# Side-chain changes in a minibinder modelled against a BrnT family toxin

The starting design was a 77-residue minibinder with an N-terminal pair of strands followed by three helices. It had no well-defined position on its target, a bacterial BrnT family toxin.

Target sequence: MSVPTTPEFEWDATKARENLKKHGVAFEEALTVFADPLARIFDDPDHSENEQRELIVGHSAQQRLLVVSFTERQPRTRIISAREATTLERRDYEENGPKTTA

Starting binder sequence: QRRKYFVIEFSPRKYYFYEDGEIDEEFAEALKRRNPGRLERYKRLMLRYFRSMGASDEEIEKAAEYLRRIIDYIESR

The predicted pose of the binder on its target:
């Protein structure tokens, strides 16, 4: 088994390498999106034949707005893919969350 | 300044999880607006991330209680 995981997260090592090559996003960066308290979680209708796949949109520790596809695979969360948000997705992210004003 | 807390650093931001039960209202309002109907799932995922960072069982219990208090706060408003 070559899944480079933590106790709580897992992924396929080959998919992680392919994702980095194609999208410039390491899965190690992608998992940091789950710490973003301003992240939004959606169902992934394009890849969900049932309710197993979801998307989280939020900022990584490197300050990029990412779209991360994941599924819950008790006892872990499985990262499936990750990429930077498109212009349209960024606009939707900004419009659907009120910016806090002090 | 004698408040016990743990912190998640998400540069440039730091998120403080106070152990005395005080609610960060700005955080609660952001969570409510961003994830309506998904608060328990959000809590589970964030706790999973904390554990992956090496949080102890005790720290996880305290973070879970804090997040539960935030969800209760959101639902009472």
């Amino acid at each position: 088994m070559s899944v480079p995981t933590t106790p709580e997260f897992e992924w396929d090592a080959t998919k992680a390498r392919e994702n980095l090559k194609k999208h410039g996003v390491a899965f190690e960066e992608a998992l940091t999106v789950f710490a973003d308290p301003l992240a939004r979680i959606f169902d992934d209708p394009d890849h969900s034949e049932n309710e197993q796949r979801e998307l989280i949109v939020g900022h990584s520790a490197q300050q990029r707005l990412l779209v991360v596809s994941f599924t819950e695979r008790q006892p872990r969360t499985r990262i499936i893919s990750a990429r930077e948000a498109t212009t349209l997705e960024r606009r939707d992210y900004e419009e659907n969350g009120p910016k806090t004003t002090a | 300044q004698r408040r016990k807390y743990f912190v998640i650093e998400f540069s440039p931001r730091k998120y403080y999880f106070y152990e005395d039960g005080e609610i960060d209202e700005e955080f609660a309002e952001a969570l409510k607006r961003r994830n309506p109907g998904r608060l328990e799932r959000y809590k589970r995922l964030m706790l999973r991330y904390f554990r992956s960072m090496g949080a102890s069982d005790e720290e996880i219990e305290k973070a879970a209680e804090y997040l539960r208090r935030i969800i209760d706060y959101i639902e009472s408003r």

Binding was never measured; all structures and effects described here came from a structure prediction model. Each variant was built on and compared with the template, the best design up to that point. Mutations were always in the binder, and the toxin's residues are marked as the target's.

## Arginine in place of Tyr15

Tyr15, in the second strand, had no assignable partners in the unplaced starting design. Substituting arginine was predicted to be neutral. The new side chain found no lasting contact, and the template was retained.

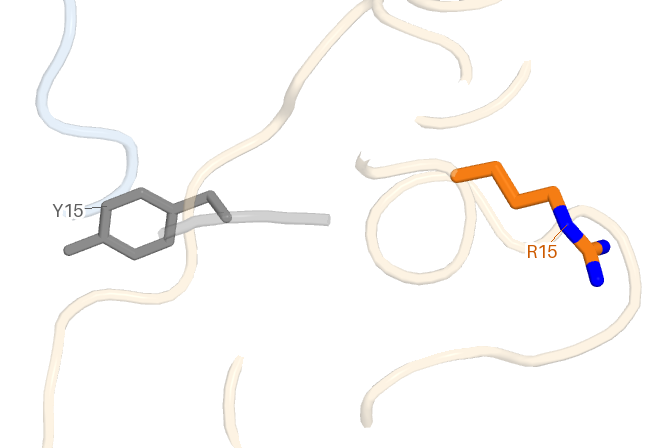
Arginine in place of Tyr15 in the superposed designs, with no target residue near enough to draw; close-ups show old side chains in gray, new ones in orange and target residues in blue. In every panel, a dashed line is a polar contact in that particular model; the description keeps to bonds found in a majority of the models.

## Leucine in place of Phe27, phenylalanine in place of Tyr49

These aromatic residues, in the first and second helices respectively, likewise had no defined partners. The variant ranked about level with the template and was set aside. Its placement remained uncertain.

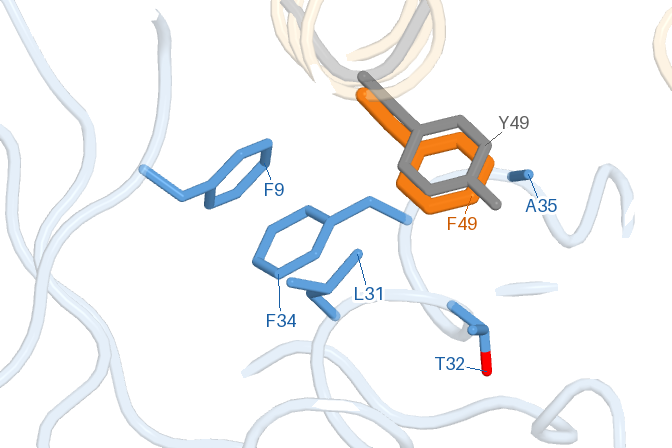
Phenylalanine in place of Tyr49, with target Phe9, Leu31, Thr32, Phe34 and Ala35.

## Glutamine in place of Ser52

Ser52 lay in the second helix, also without known contacts. With glutamine there, predicted affinity increased, and this variant became the template. The binder now had a defined pose, in which Gln52 packed against target Glu8 and Phe9 and hydrogen-bonded to the Glu8 backbone. Its longer amide side chain probably reached a main-chain group that serine could not.

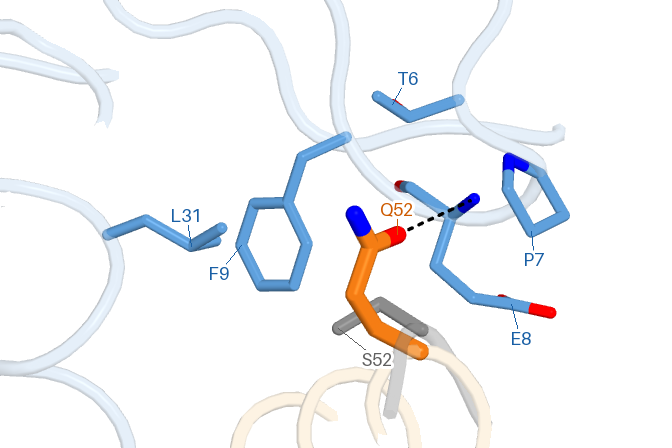
Glutamine in place of Ser52, with target Pro7, Glu8, Phe9 and Leu31.

## Leucine in place of Phe10 and Gln52, methionine in place of Leu45

Phe10, in the first strand, rested on target Thr32 and Ala61. In the second helix, Leu45 lay against target Phe34, Phe70 and Thr77, while Gln52 held the Glu8 backbone. Predicted affinity was much lower, and the pose was no longer defined. Leucine cannot reproduce the amide's hydrogen bond, a plausible cause, although the other mutations may have contributed.

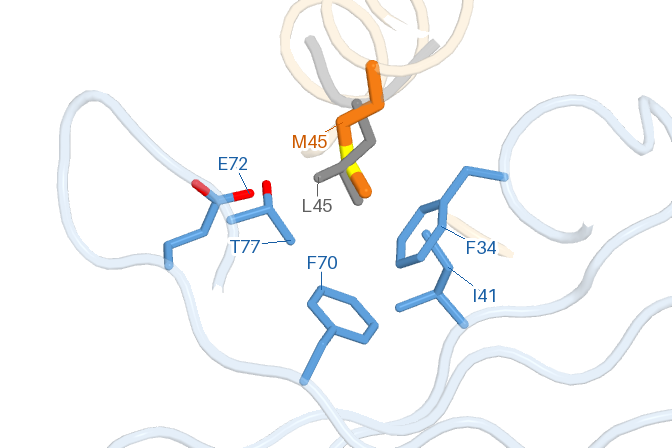
Methionine in place of Leu45, with target Phe34, Phe70 and Thr77.

## Alanine in place of Arg38, glutamate in place of Arg41

Arg38, in the loop before the second helix, touched target Ile41 and formed salt bridges with Asp43 and Glu54. Arg41, within that helix, also paired with target Glu54. The calculation disfavored the variant, which had no reliable placement. Removing one positive charge and reversing another probably left the binder poorly matched to this acidic patch.

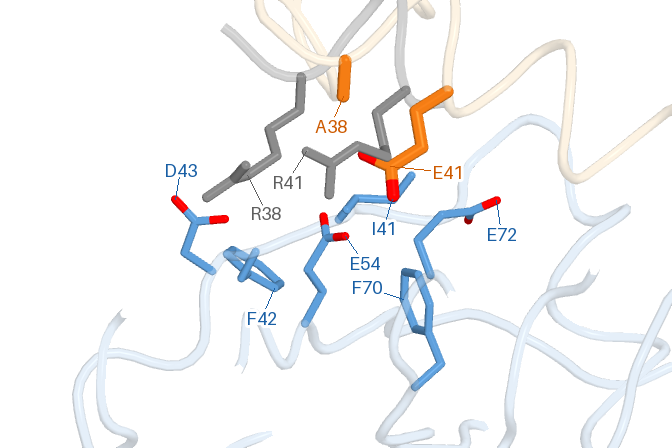
Alanine in place of Arg38 and glutamate in place of Arg41, with target Ile41, Asp43, Glu54 and Glu72.

## Histidine in place of Tyr15, phenylalanine in place of Arg33, isoleucine in place of Arg48

Tyr15 touched target Pro37, and Arg33, in the first helix, touched target Pro98. From the second helix, Arg48 lay along target Glu8, Phe9 and Arg76, paired with Glu72, and hydrogen-bonded to Thr77 and the Pro75 backbone. The combination ranked worse. No dependable pose remained to show which mutation was responsible.

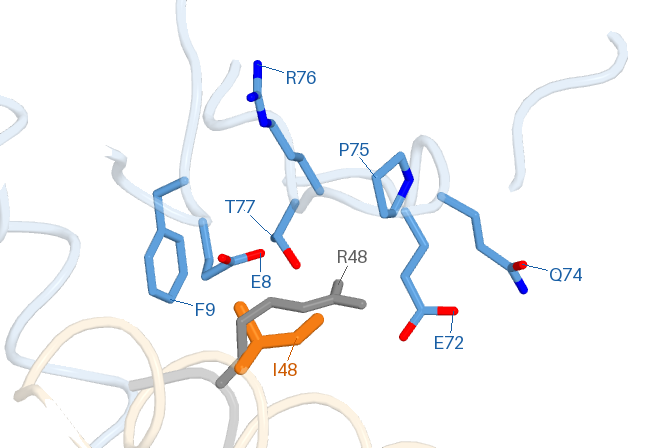
Isoleucine in place of Arg48, with target Glu8, Phe9, Glu72, Pro75, Arg76 and Thr77.

## Glutamate in place of Arg33, tyrosine in place of Arg34 and Arg51

In the first helix, Arg33 met target Pro98 and Arg34 lay across target Leu38, Ala39 and Arg40. Arg51, in the second, touched target Glu8. Predicted affinity decreased, and the binder's position became uncertain. The substantial loss of positive charge may have mattered beside a target with many acidic residues.

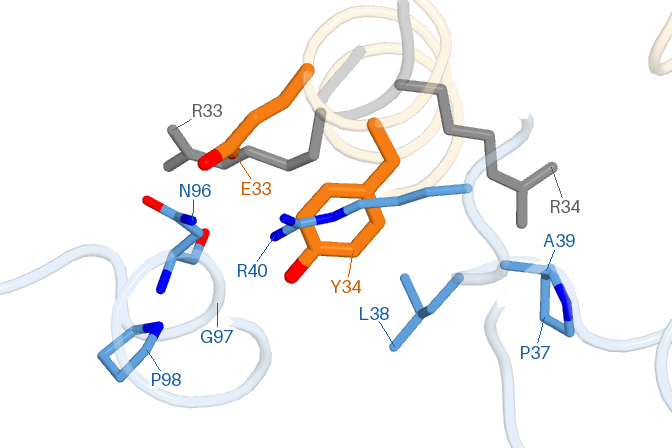
Glutamate in place of Arg33 and tyrosine in place of Arg34, with target Leu38, Ala39, Arg40 and Pro98.

## Leucine in place of Phe10, serine in place of Pro12, tyrosine in place of Ala30

Phe10 contacted target Thr32 and Ala61, Pro12 in the turn between the strands contacted target Gln63, and Ala30 in the first helix contacted target Leu38. Together the mutations were predicted to be deleterious. Tyr30 reached target Pro98 as well as Leu38, but neither Leu10 nor Ser12 stayed in contact. The added ring apparently did not compensate for the packing lost around the turn.

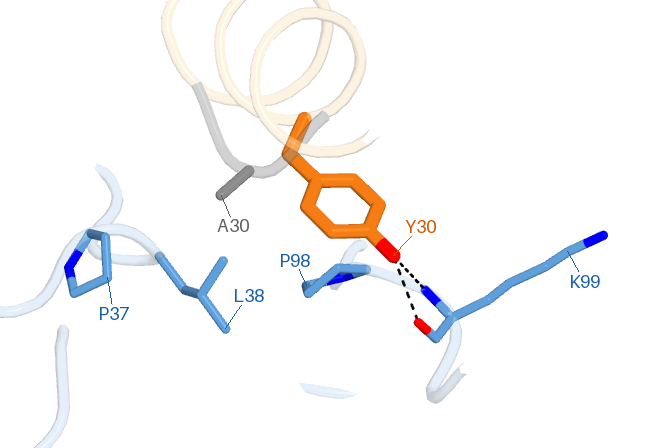
Tyrosine in place of Ala30, with target Pro37, Leu38, Pro98 and Lys99.

## Leucine in place of Arg34, serine in place of Arg41

Arg34 had covered target Leu38 to Arg40, and Arg41 had paired with target Glu54. Predicted affinity was essentially unchanged, so the template stood. Leu34 kept target Leu38 and Arg40, whereas Ser41 only grazed Glu54. Binder Asn35 and Tyr42 gained hydrogen bonds to the backbone of target Ala39 and Pro37, respectively, perhaps offsetting the missing salt bridge.

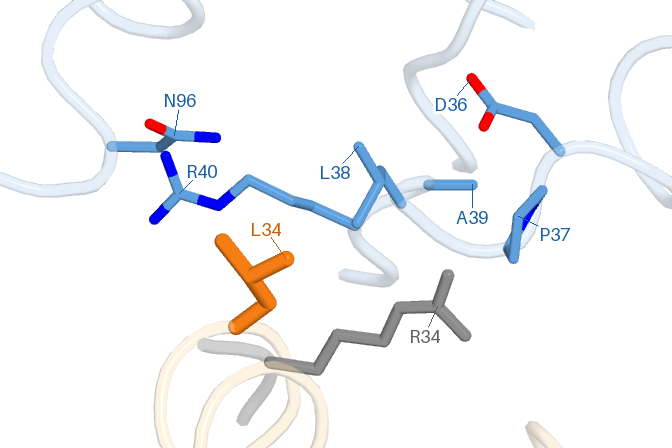
Leucine in place of Arg34, with target Leu38, Ala39 and Arg40.

## Valine in place of Phe10, alanine in place of Arg48

This variant removed the ring lying on target Thr32 and Ala61 and the arginine reaching target Glu72, Pro75 and Thr77. It ranked about the same and was not adopted. Val10 touched target Asp36, Ala48 still met Glu8 and Phe9, and binder Arg41 took over the salt bridge to target Glu72. The polar network of Arg48 thus appeared dispensable.

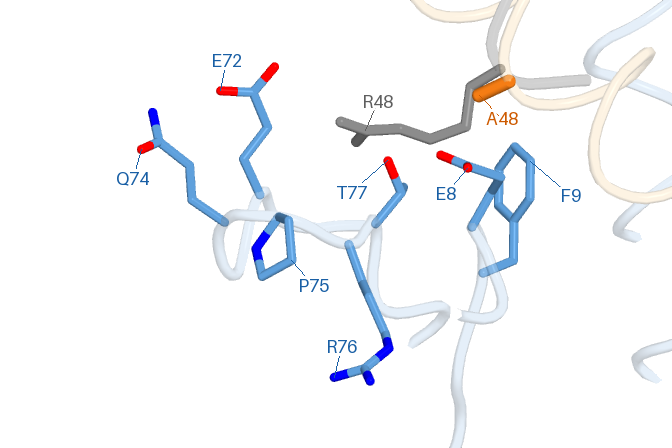
Alanine in place of Arg48, with target Glu8, Phe9, Glu72 and Thr77.

## Tyrosine in place of Arg38, isoleucine in place of Tyr49

Arg38 paired with target Asp43 and Glu54, while Tyr49 lay on target Phe9, Leu31, Thr32 and Ala35. The variant was disfavored by the calculation and lacked a settled pose. Either mutation could account for this, since tyrosine carries no positive charge and isoleucine covers less nonpolar surface than an aromatic ring.

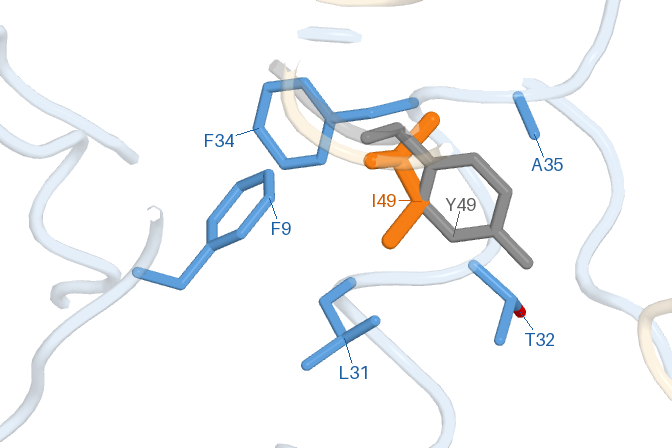
Isoleucine in place of Tyr49, with target Phe9, Leu31, Thr32 and Ala35.

## Leucine in place of Phe10 and Ile70, arginine in place of Asn35

Phe10 sat on target Thr32 and Ala61, the loop residue Asn35 brushed target Ile41, and Ile70 in the third helix had no persistent target contact. Predicted affinity was lower, with no trustworthy pose to explain it. Every variant containing Leu10 had now ranked worse, although none carried it alone.

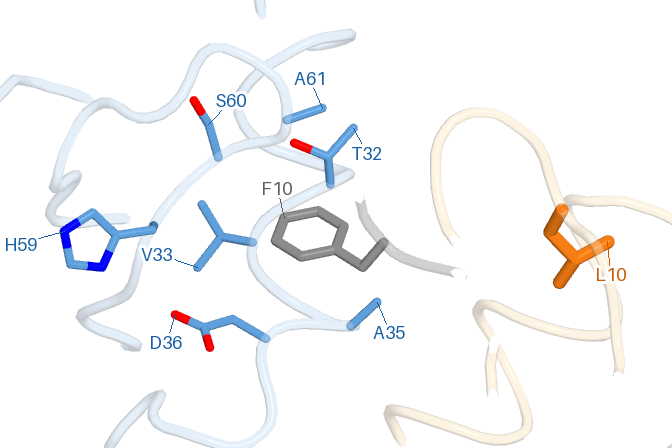
Leucine in place of Phe10 in the superposed designs, with target Thr32, Asp36 and Ala61.

## Lysine in place of Arg33

Arg33 touched only target Pro98. This charge-preserving mutation was predicted to be neutral and was not kept. Lys33 made no regular contact, while binder Pro12 gained target Ala61 and binder Asn35 bonded to the target Ala39 backbone. The contact with Pro98 therefore seemed to be of little importance.

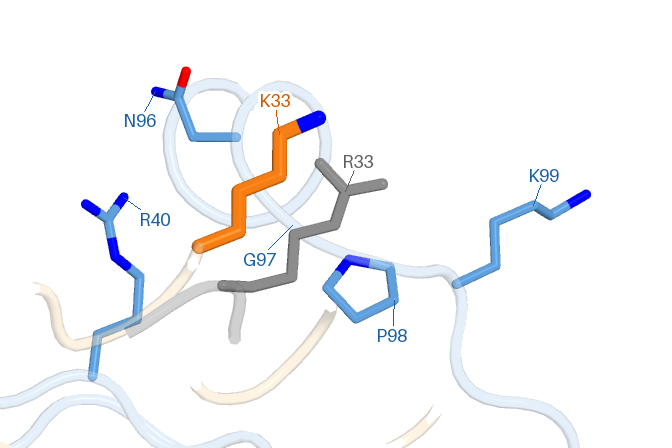
Lysine in place of Arg33, with target Asn96, Gly97 and Pro98.

## Leucine in place of Tyr49, phenylalanine in place of Gln52

Both original residues contacted target Phe9, with Tyr49 extending to Leu31, Thr32 and Ala35 and Gln52 bonding to the Glu8 backbone. The variant ranked worse and could not be placed with confidence. Losing the ring at 49, the amide at 52, or both probably loosened the second helix on the target.

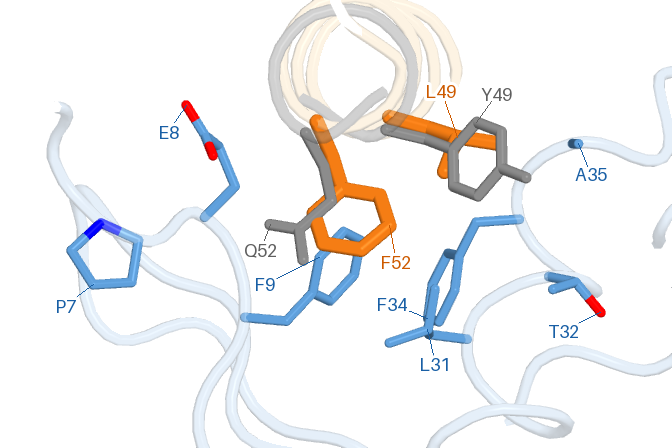
Leucine in place of Tyr49 and phenylalanine in place of Gln52, with target Glu8, Phe9, Leu31 and Ala35.

## Tyrosine in place of Phe27, lysine in place of Arg38, alanine in place of Arg48

Phe27 rested on target Pro37, Arg38 paired with target Asp43 and Glu54, and Arg48 spanned target Glu8 and Phe9 and the region around Glu72. Predicted affinity increased greatly, and all three mutations entered the template.

Tyr27 and Lys38 kept their predecessors' partners, and Ala48 retained only target Glu8 and Phe9. Elsewhere, binder Pro12 reached target Ala61, and binder Arg13 and Arg34 gained hydrogen bonds to the backbone of target Ser60 and Tyr93, respectively. The binder may have settled more closely as a whole, but the local contacts did not explain so large a gain, and no single mutation could be credited.

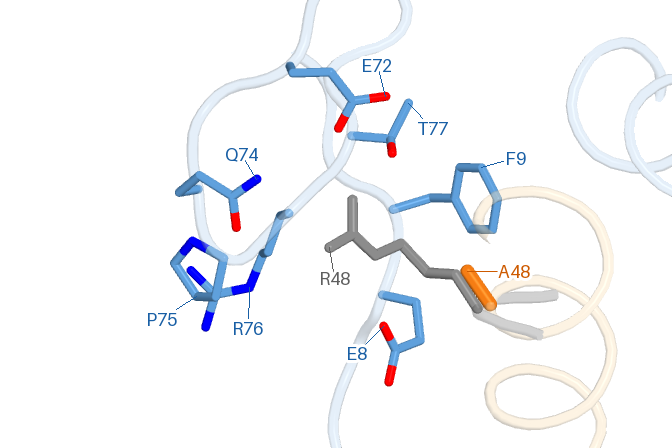
Alanine in place of Arg48, with target Glu8, Phe9, Glu72, Arg76 and Thr77.

## Histidine in place of Arg13, arginine in place of Lys38, alanine in place of Met53

Arg13, in the second strand, packed against target Ala35 and Asp36 and bonded to the backbone of Thr32, His59 and Ser60. Lys38 paired with target Asp43 and Glu54; Met53, in the second helix, had no stable contact. This set was predicted to be deleterious. His13 kept the packing but bonded only to target His59. Arg38 gained target Phe42 and a bond to the Ile41 backbone but lost Glu54. Histidine's shorter reach or the altered charge pairing may have been responsible.

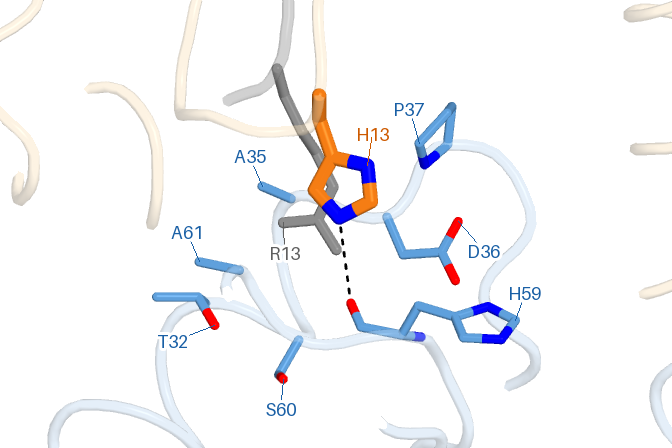
Histidine in place of Arg13, with target Thr32, Ala35, Asp36, His59 and Ser60.

## Valine in place of Tyr15, glutamate in place of Arg51

In the new template, Tyr15 packed on target Ala35 and bonded to its backbone, and Arg51 touched target Glu8. Predicted affinity decreased. Val15 met target Pro37 instead, while Glu51 brought a negative charge close to target Glu8, and binder Gln52 lost its packing on that residue. Repulsion was a likely contributor.

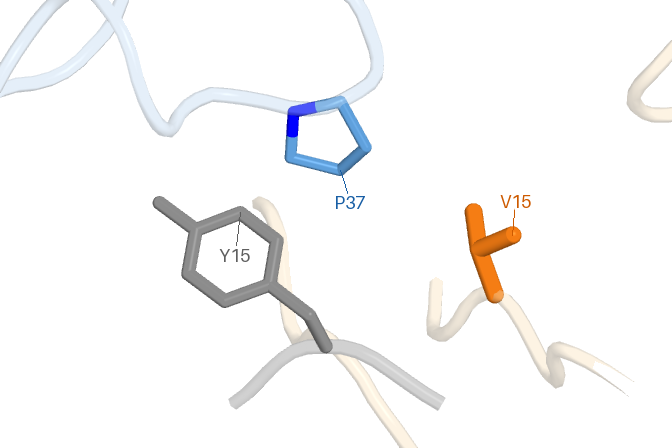
Valine in place of Tyr15 in the superposed designs, with target Pro37.

## Leucine in place of Tyr15, phenylalanine in place of Tyr42

Tyr15 bonded to the backbone of target Ala35, and Tyr42, in the second helix, bonded to and packed on target Pro37. The calculation showed no clear preference, and the template was unchanged. Leu15 fell out of contact, but Phe42 spread over target Pro37, Ala39 and Ile41, possibly replacing polar contacts with nonpolar ones. Binder Arg13 also lost its bonds to target Thr32 and Ser60, suggesting that these were not essential.

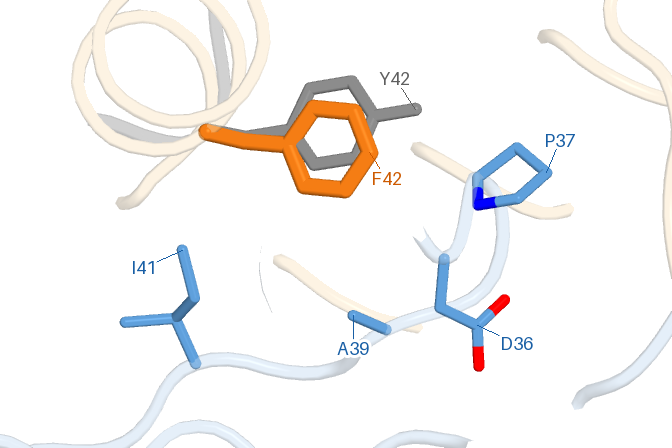
Phenylalanine in place of Tyr42, with target Pro37, Ala39 and Ile41.

## Tyrosine in place of Glu22, leucine in place of Arg41

Glu22, in a loop, made no sustained target contact. Arg41 touched target Ile41 and formed salt bridges with Glu54 and Glu72. The variant was favored by the calculation and became the template. Tyr22 also stayed off the target, whereas Leu41 packed against target Ile41, Phe70, Glu54 and Glu72. Nonpolar packing beside Phe70 may have suited this site better than charge pairing, although an indirect effect of Tyr22 could not be excluded.

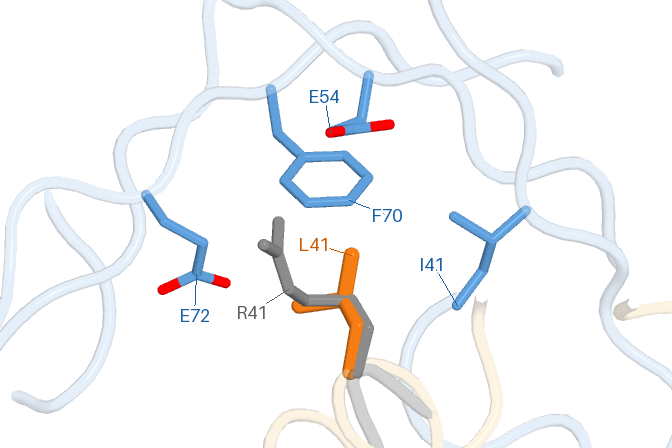
Leucine in place of Arg41, with target Ile41, Glu54, Phe70 and Glu72.

## The design carrying Tyr22, Tyr27, Lys38, Leu41, Ala48 and Gln52

This last template was the best design overall. It had a confidently modelled interface and a far higher predicted affinity than the starting design.

Final binder sequence: QRRKYFVIEFSPRKYYFYEDGYIDEEYAEALKRRNPGKLELYKRLMLAYFRQMGASDEEIEKAAEYLRRIIDYIESR

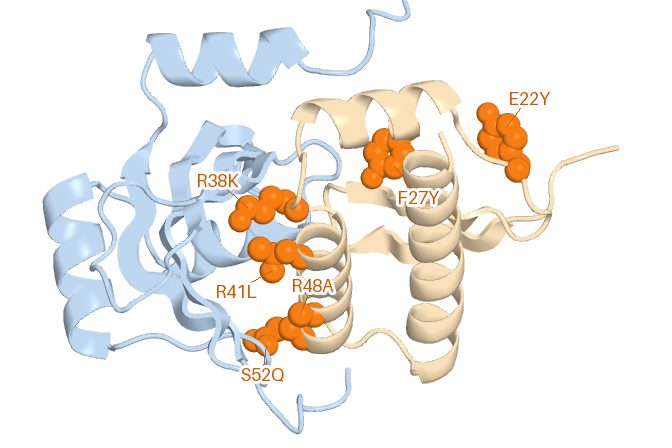
The final complex, with the target in pale blue, the binder in pale orange and side chains that differ from the start as orange spheres.

The predictions favored an interface built around the binder's second helix. Glutamine at 52, bonded to the backbone of target Glu8 and Phe9, was the only mutation shown to help on its own. Beside it, the preferred design placed an aromatic ring at 49 on target Phe9 and Leu31, leucines at 41 and 45 around target Phe70, and a ring at 42 on target Pro37. A small side chain sufficed at 48.

A positive charge at 38, lysine in the best design, complemented target Asp43 and Glu54. Binder Arg13, Arg34 and Asn35 extended the interface through hydrogen bonds to the target backbone, although leucine was tolerated at 34, and positions 15 and 33 also allowed some variation.

The calculation disfavored variants with glutamate at 41 or 51, near the target's acidic groups, and those with an uncharged residue at 38, an aliphatic residue at 49, a nonpolar residue at 52 or leucine at 10. Each of these occurred alongside other mutations, so they indicate choices to avoid with less certainty than an isolated change would.